How can a small helical protein cover a patch of greasy side chains while accommodating the charged and polar groups around it? That is the problem posed by this bacterial DUF4160 domain-containing protein, where the site mixes leucine, alanine and tyrosine with acidic residues and exposed loop backbone.

Target sequence: MPKYYEYKIAGYYLYFTSHCTIEAMHVHASDRHLTESGSAKFFVKGNGDTVVQNRGILTDREISKIQAFIRMNYQEMYLAWAAYSDNSFYRG

Starting 66-residue minibinder: QNVSAKEIIAMIERVFKRHKLKLGQMINGAKRLTRAVARFQGFSKKKARRILKAAIRLARKLAREQ

Predicted complex (target, then binder):
């Protein structure tokens, strides 16, 4: 899975699934040691707000920090997403 | 939100280089980003077209340097 950035946000790398044909824009948060169930997953809306699909083992503070980062950077992240996938922002 | 065209082009360049995108990916991504930003953030059609033209020019330059 490609990374949005080469650095960690709130202690986690942010990943996405390339060539995703089913799901809207999403972000996986993992430290490369977490299982899929232990990792967090967020859907990204067109205004930068997120829906937390799975918290994994992340704390409320870590989730909030990641959501704040996405809110500030979602247009840049969307460009990376859109280069690999045809689906757009999450609609609700 | 009044993000300048220059700031948007700088952001596009960072992503193109960071992900080592191919020409087709850069053009397709720029088209989709510009359309989404124009629709959601209220950019004029003129501003969106100007940004897209600049992004395509940038994509062609980067592809030739590879």
């Amino acid at each position: 899975m490609p990374k949005y950035y080469e650095y960690k946000i709130a202690g986690y790398y942010l990943y996405f699934t390339s060539h995703c044909t089913i799901e809207a824009m999403h972000v996986h948060a993992s430290d490369r040691h977490l299982t899929e169930s232990g990792s967090a997953k967020f859907f990204v809306k067109g205004n930068g707000d997120t829906v937390v699909q799975n918290r994994g083992i992340l704390t409320d503070r870590e989730i909030s920090k990641i959501q704040a980062f996405i809110r500030m950077n979602y247009q840049e992240m969307y460009l990376a997403w859109a280069a690999y996938s045809d689906n757009s922002f999450y609609r609700g | 939100q009044n993000v300048s065209a220059k700031e948007i082009i700088a952001m596009i360049e960072r992503v193109f280089k960071r992900h080592k995108l191919k020409l087709g990916q850069m053009i397709n991504g720029a088209k989709r980003l510009t359309r989404a930003v124009a629709r959601f953030q209220g950019f004029s059609k003129k501003k969106a077209r100007r940004i897209l033209k600049a992004a395509i020019r940038l994509a062609r330059k980067l592809a030739r340097e590879q």

Every structure and change in binding described here is computed, not measured. Each variant is built on and compared with the incumbent, the best design so far.

## Variant 1: H19W and R32Y

Q: Binder His19 rests on target Tyr4 and Ala80 and hydrogen-bonds to the Tyr4 backbone. Binder Arg32 meets target Ala82 and Asp86 and bonds to the Asp86 and Asn87 backbone. Is H19W with R32Y an improvement or a regression?

A: A large predicted regression. The binder cannot be placed reliably, so contacts offer no explanation, and neither substitution can be singled out.

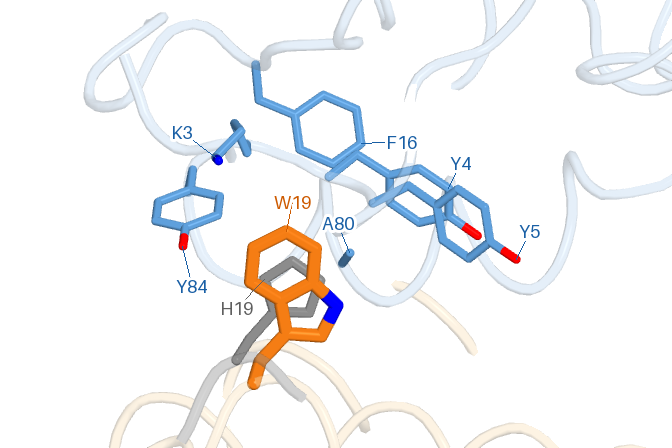
H19W near target Tyr4, Ala80 and Tyr84, with the old side chain gray, the new one orange and target residues blue. Dashes in these pictures mark polar contacts in a single prediction; the description keeps to bonds found in a majority of the models.

## Variant 2: R18V

Q: Binder Arg18, in helix 1, lies against target Tyr5 and forms a salt bridge with Glu76. How does R18V affect affinity?

A: Predicted affinity decreases. The modelled arrangement is uncertain, but short, nonpolar valine probably cannot replace arginine's reach and polar interactions.

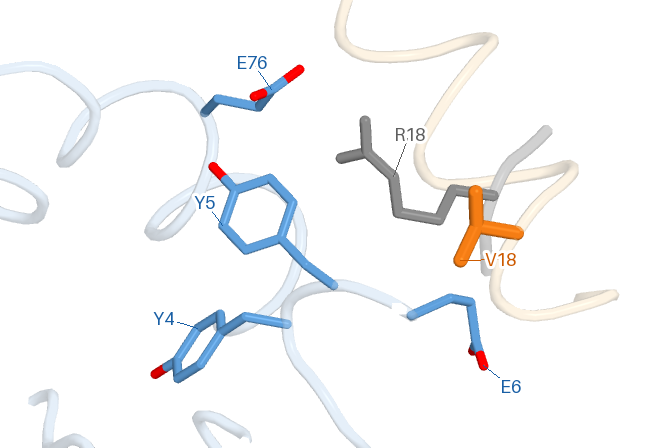
R18V beside target Tyr5 and Glu76.

## Variant 3: V15I

Q: Binder Val15, in helix 1, nestles among target Glu76, Leu79 and Ala80. Is V15I a gain or a loss for binding?

A: Seemingly a large loss, as computed. No dependable structure emerges, though such a cost for one extra carbon suggests a tight space.

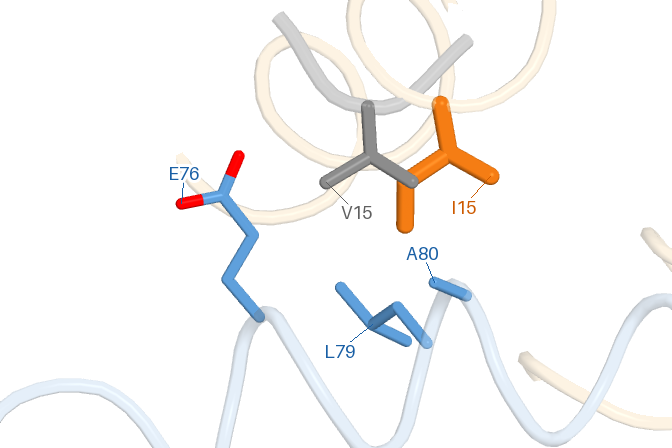
V15I among target Glu76, Leu79 and Ala80.

## Variant 4: F16L and R32G

Q: Binder Phe16 contacts target Leu79, while binder Arg32 engages Ala82, Asp86 and Asn87. Do F16L and R32G make the binder less effective?

A: Yes, it is predicted to bind less effectively, and its placement is unclear. Both substitutions remove contact surface, and glycine may destabilize helix 2, so either could be responsible.

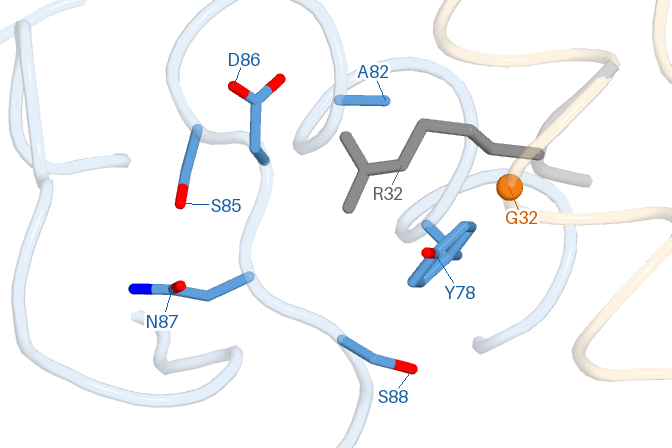
R32G near target Ala82, Asp86 and Asn87.

## Variant 5: H19M and Q25M

Q: Binder His19, in the loop after helix 1, meets target Tyr4 and Ala80; binder Gln25, in helix 2, touches Ala83. Is H19M with Q25M likely to gain or lose affinity?

A: It is expected to lose affinity. Methionine gives up hydrogen-bonding capacity at both positions, but without a trustworthy structure the cause remains open.

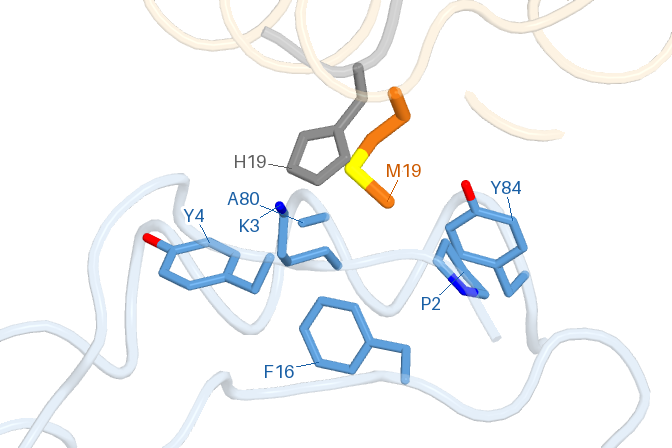
H19M near target Tyr4, Ala80 and Tyr84.

## Variant 6: A36F and F40I

Q: In binder helix 2, Ala36 touches target Tyr78, and Phe40 leans on target Asn47. What do A36F and F40I do to the interaction?

A: They tighten it greatly in the prediction, and this variant becomes the incumbent. Phe36 reaches target Gly46, Tyr74 and Phe89, while Ile40 only grazes Tyr74 and Gln75. Binder Val37 loses its contact with Gln75. The new ring plausibly fills an aromatic recess, although the substitutions are not tested separately.

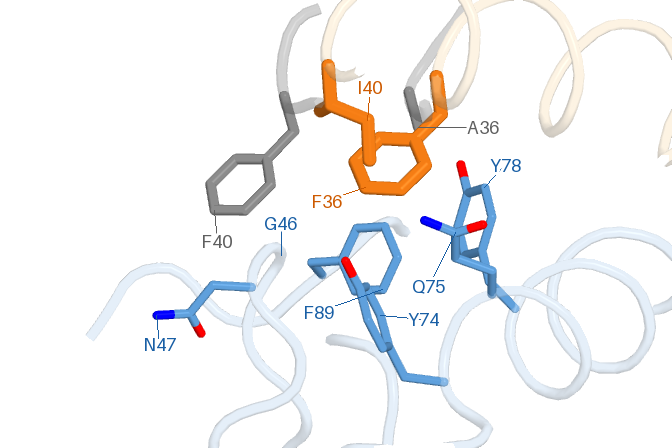
A36F and F40I near target Gly46, Tyr74, Tyr78 and Phe89.

## Variant 7: F36Y

Q: Binder Phe36 now sits against target Gly46, Tyr74 and Phe89. Is F36Y an improvement or a regression?

A: A large computed regression. Tyr36 keeps the Gly46 and Phe89 contacts and hydrogen-bonds to the Gly46 backbone, but leaves Tyr74. The new bond apparently cannot repay the cost of stripping water from the hydroxyl and fitting it in.

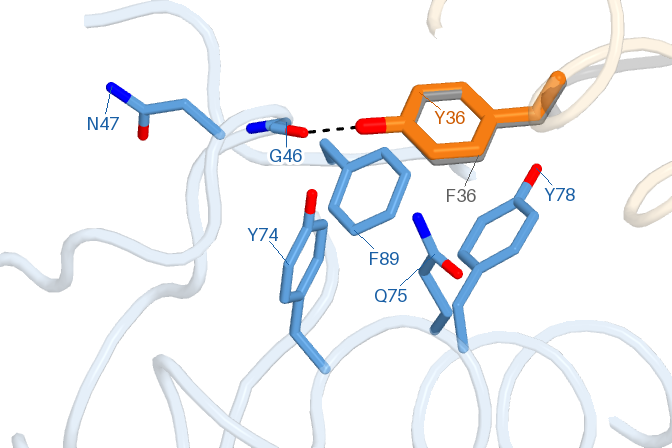
F36Y among target Gly46, Tyr74 and Phe89.

## Variant 8: N28K

Q: Binder Asn28, in helix 2, scarcely reaches target Ala82 and Asp86. What is the effect of N28K on affinity?

A: Predicted affinity increases, and N28K joins the incumbent. Lys28 forms a salt bridge with Asp86, and binder Phe36 adds contact with target Tyr78. Lysine's length and positive charge likely suit this acidic loop.

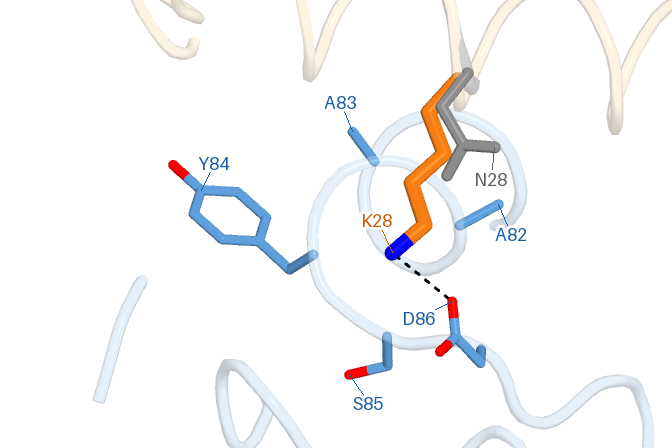
N28K beside target Ala82 and Asp86.

## Variant 9: V3L and I40Q

Q: Binder Val3, near the amino terminus, has no lasting target contact; Ile40 brushes target Tyr74 and Gln75. Is V3L with I40Q a gain or a loss?

A: Seemingly a gain in modelled binding, and both are carried forward. Gln40 hydrogen-bonds to Tyr74 and Gln75, while Leu3 just skims Gln75. The hydrogen bonds are a plausible reason, but neither substitution is isolated.

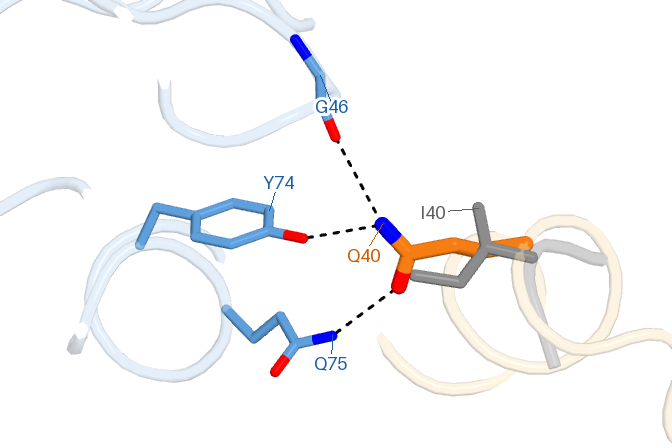
I40Q beside target Tyr74 and Gln75.

## Variant 10: I12F and H19R

Q: Binder Ile12, in helix 1, touches target Leu79, and binder His19 meets Tyr4 and Ala80. Do I12F and H19R render the binder less effective?

A: Yes, far less, by prediction. Phe12 still touches Leu79. Arg19 bonds to target Tyr84 and the Lys3 and Tyr4 backbone, and binder Arg32 gains a bond to target Tyr78. These added contacts do not explain the loss.

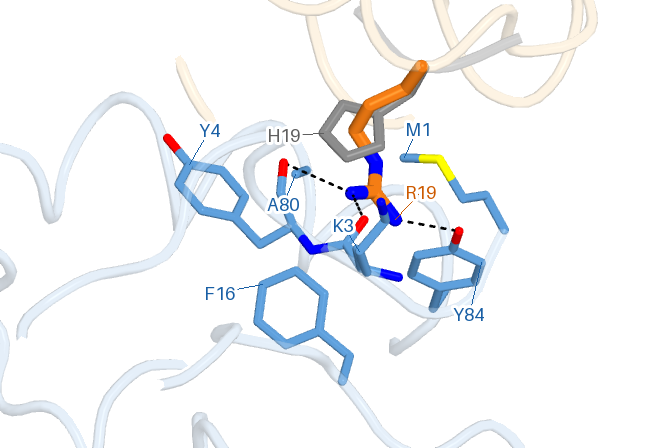
H19R near target Lys3, Tyr4 and Tyr84.

## Variant 11: G29A

Q: Binder Gly29, in helix 2, lightly touches target Leu79, Ala82 and Ala83. Is G29A likely to gain or lose affinity?

A: Likely neither; predicted affinity holds, and the incumbent stays. Ala29 settles against those same residues, while binder Lys28 and Arg32 pick up target Ala83 and Tyr78, respectively. There seems to be room for a methyl group but little reward.

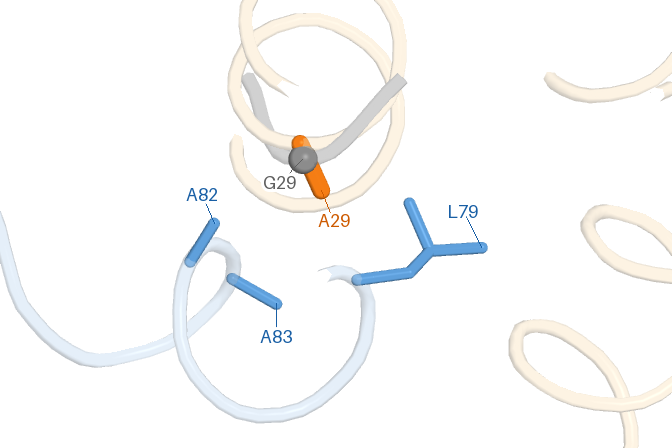
G29A facing target Leu79, Ala82 and Ala83.

## Variant 12: A30V

Q: Binder Ala30, in helix 2, grazes target Leu79. What does A30V do to the interaction?

A: Nothing notable; the computed interaction holds. Val30 also only grazes Leu79, and target Gln75 trades contact with binder Leu33 for Leu3. The position appears peripheral, and alanine stays.

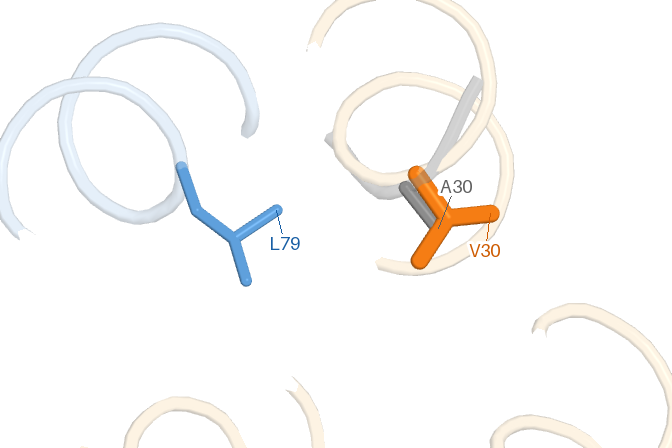
A30V near target Leu79.

## Variant 13: H19N and L33Y

Q: Binder His19 rests on target Tyr4 and Ala80; binder Leu33, in helix 2, covers Gln75 and Leu79. Is H19N with L33Y an improvement or a regression?

A: A predicted regression. Asn19 hydrogen-bonds to target Lys3, Tyr4 and Tyr84 but lacks histidine's packing, and Tyr33 keeps only Leu79. Binder Phe16 and Phe36 lose target Leu79 and Gly46, respectively. Disturbed packing, from either substitution, may outweigh the new bonds.

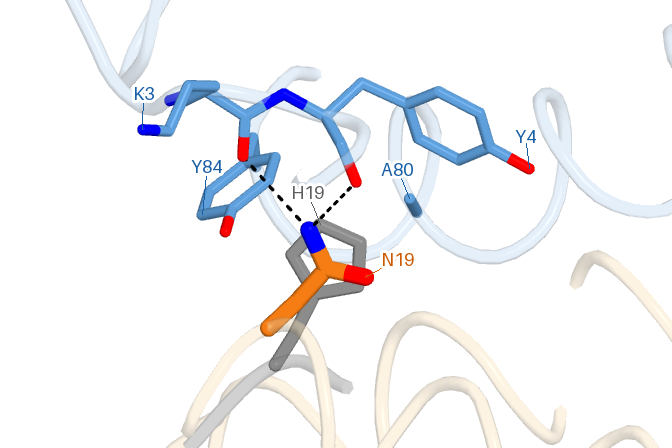
H19N near target Lys3, Tyr4, Ala80 and Tyr84.

## Variant 14: L33V

Q: Binder Leu33 spans target Gln75 and Leu79. How does L33V affect affinity?

A: There is no discernible predicted effect, so leucine stays. Val33 keeps Leu79 and exchanges Gln75 for target Tyr78, suggesting that a smaller hydrophobic side chain covers this surface adequately.

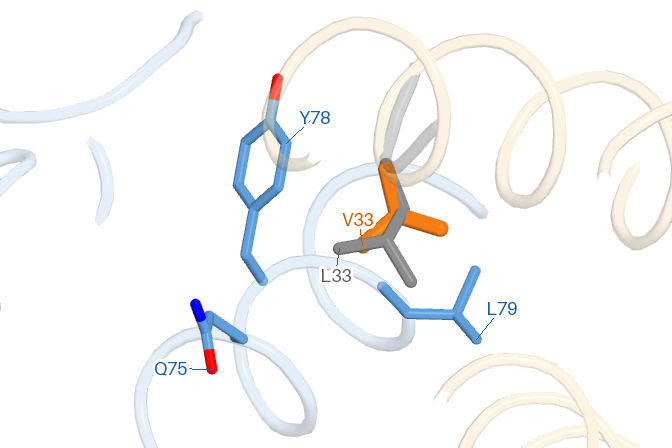
L33V against target Gln75, Tyr78 and Leu79.

## Variant 15: Q41M

Q: Binder Gln41, late in helix 2, makes glancing contact with target Gln75. Is Q41M a gain or a loss?

A: Seemingly a wash in the prediction, and it is not kept. Met41 engages Gln75 just as faintly, so polarity here probably matters little.

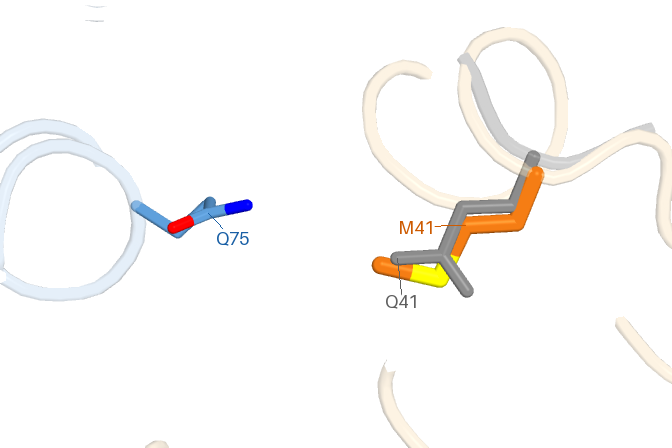
Q41M near target Gln75.

## Variant 16: R18Y

Q: Binder Arg18 lies on target Tyr5 and pairs with Glu76. Does R18Y make the binder less effective?

A: No; it is modelled as equally effective, and arginine stays. Tyr18 loses the salt bridge but contacts target Tyr5 and Glu6, bonding to the Glu6 backbone. Binder His19 gives up its Tyr4 backbone bond and touches target Phe16. Unlike valine, tyrosine apparently reaches far enough to compensate.

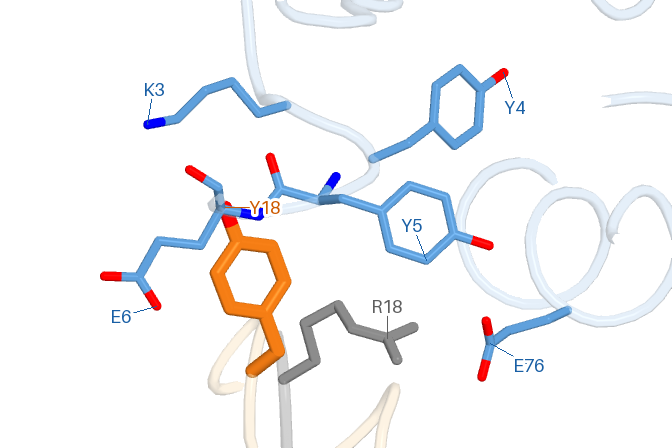
R18Y near target Tyr5, Glu6 and Glu76.

## Variant 17: L33Q and F36N

Q: Binder Leu33 covers target Gln75 and Leu79, and binder Phe36 sits among Gly46, Tyr74, Tyr78 and Phe89. Is L33Q with F36N likely to gain or lose affinity?

A: It is expected to lose a great deal. Gln33 keeps Leu79 and bonds to the Gln75 backbone, Asn36 retains only Tyr78, and binder Gln40 loses its bond to Tyr74. Vacating the aromatic recess is a likely cost, though polarity at position 33 may contribute.

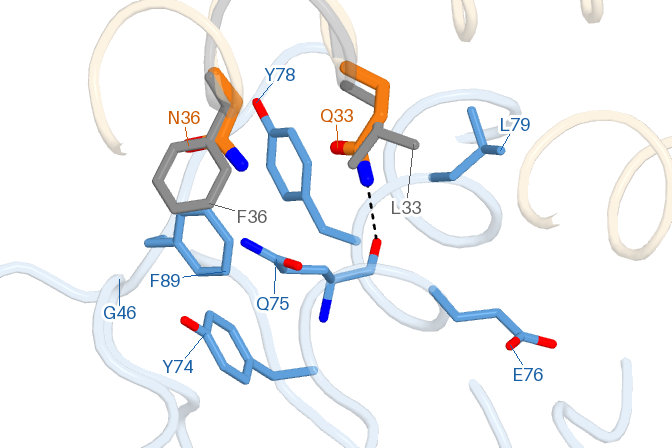
L33Q and F36N near target Tyr74, Tyr78, Leu79 and Phe89.

## Variant 18: R18H and Q40R

Q: Binder Arg18 engages target Tyr5 and Glu76, while binder Gln40 bonds to Tyr74 and Gln75. What do R18H and Q40R do to the interaction?

A: Nothing notable is predicted, and neither is kept. His18 contacts target Tyr5 and Glu6 and bonds to the Lys3 backbone; Arg40 bonds to target Tyr74 and the Gly46 backbone. Binder His19 shifts from target Tyr4 to Phe16 and Tyr84. The exchanges may simply balance.

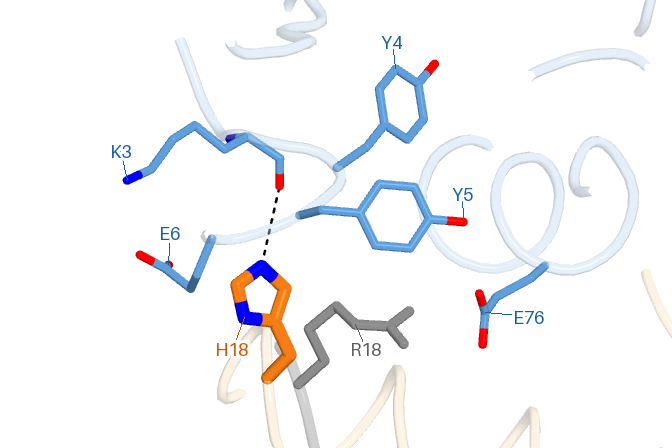
R18H near target Lys3, Tyr5, Glu6 and Glu76.

## Variant 19: L33F

Q: Binder Leu33 lies across target Gln75 and Leu79. Is L33F an improvement or a regression?

A: Neither; it is computed to perform on par, and the incumbent stands. Phe33 keeps both contacts, while binder Phe36 loses target Gly46. Position 33 seems to accept hydrophobic side chains of varied size.

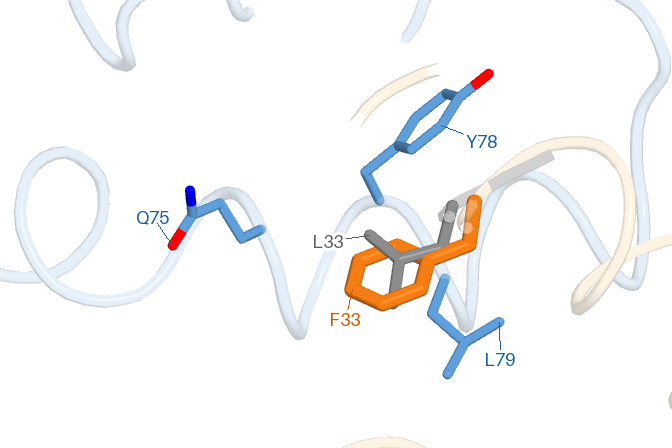
L33F against target Gln75, Tyr78 and Leu79.

## The design and its interface

The best design overall carries V3L, N28K, A36F and F40Q, the last by way of isoleucine. It is predicted to bind far better than the start, with a confidently modelled interface.

Final sequence: QNLSAKEIIAMIERVFKRHKLKLGQMIKGAKRLTRFVARQQGFSKKKARRILKAAIRLARKLAREQ

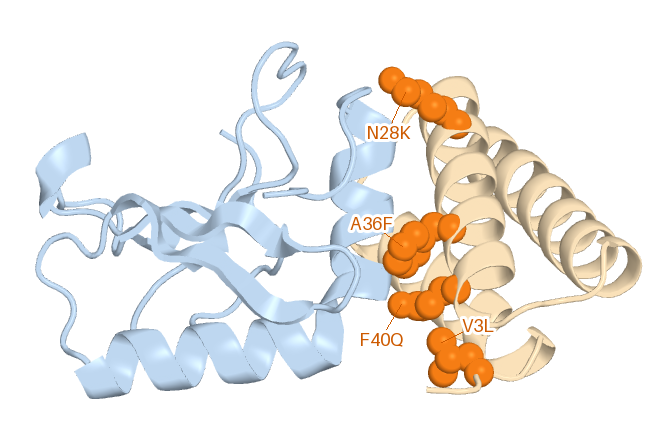
The whole final complex, with the target pale blue, the binder pale orange and side chains that differ from the start as orange spheres.

The predictions favor a hydrophobic center, with binder Ile12, Val15, Phe16 and Leu33 gathered around target Leu79. Position 15 strongly prefers valine to isoleucine, whereas position 33 accepts valine, leucine or phenylalanine. Beside this center, they favor phenylalanine at binder position 36, against target Gly46, Tyr74, Tyr78 and Phe89.

Around the rim, they favor side chains with reach and polar groups. Binder Lys28 pairs with target Asp86, binder Arg32 bonds to the nearby target backbone, and binder Gln40 bonds to Tyr74 and Gln75. Binder Arg14 and Arg18 pair with target Glu76, though tyrosine serves equally at position 18.

On the binder, the predictions argue against extra bulk at 15, valine at 18 and a hydroxyl on the ring at 36. His19 and Arg32 are safest left alone: every variant replacing either fares worse, although always alongside another substitution. Above all, extra hydrogen bonds appear to be a poor trade when they cost close hydrophobic packing.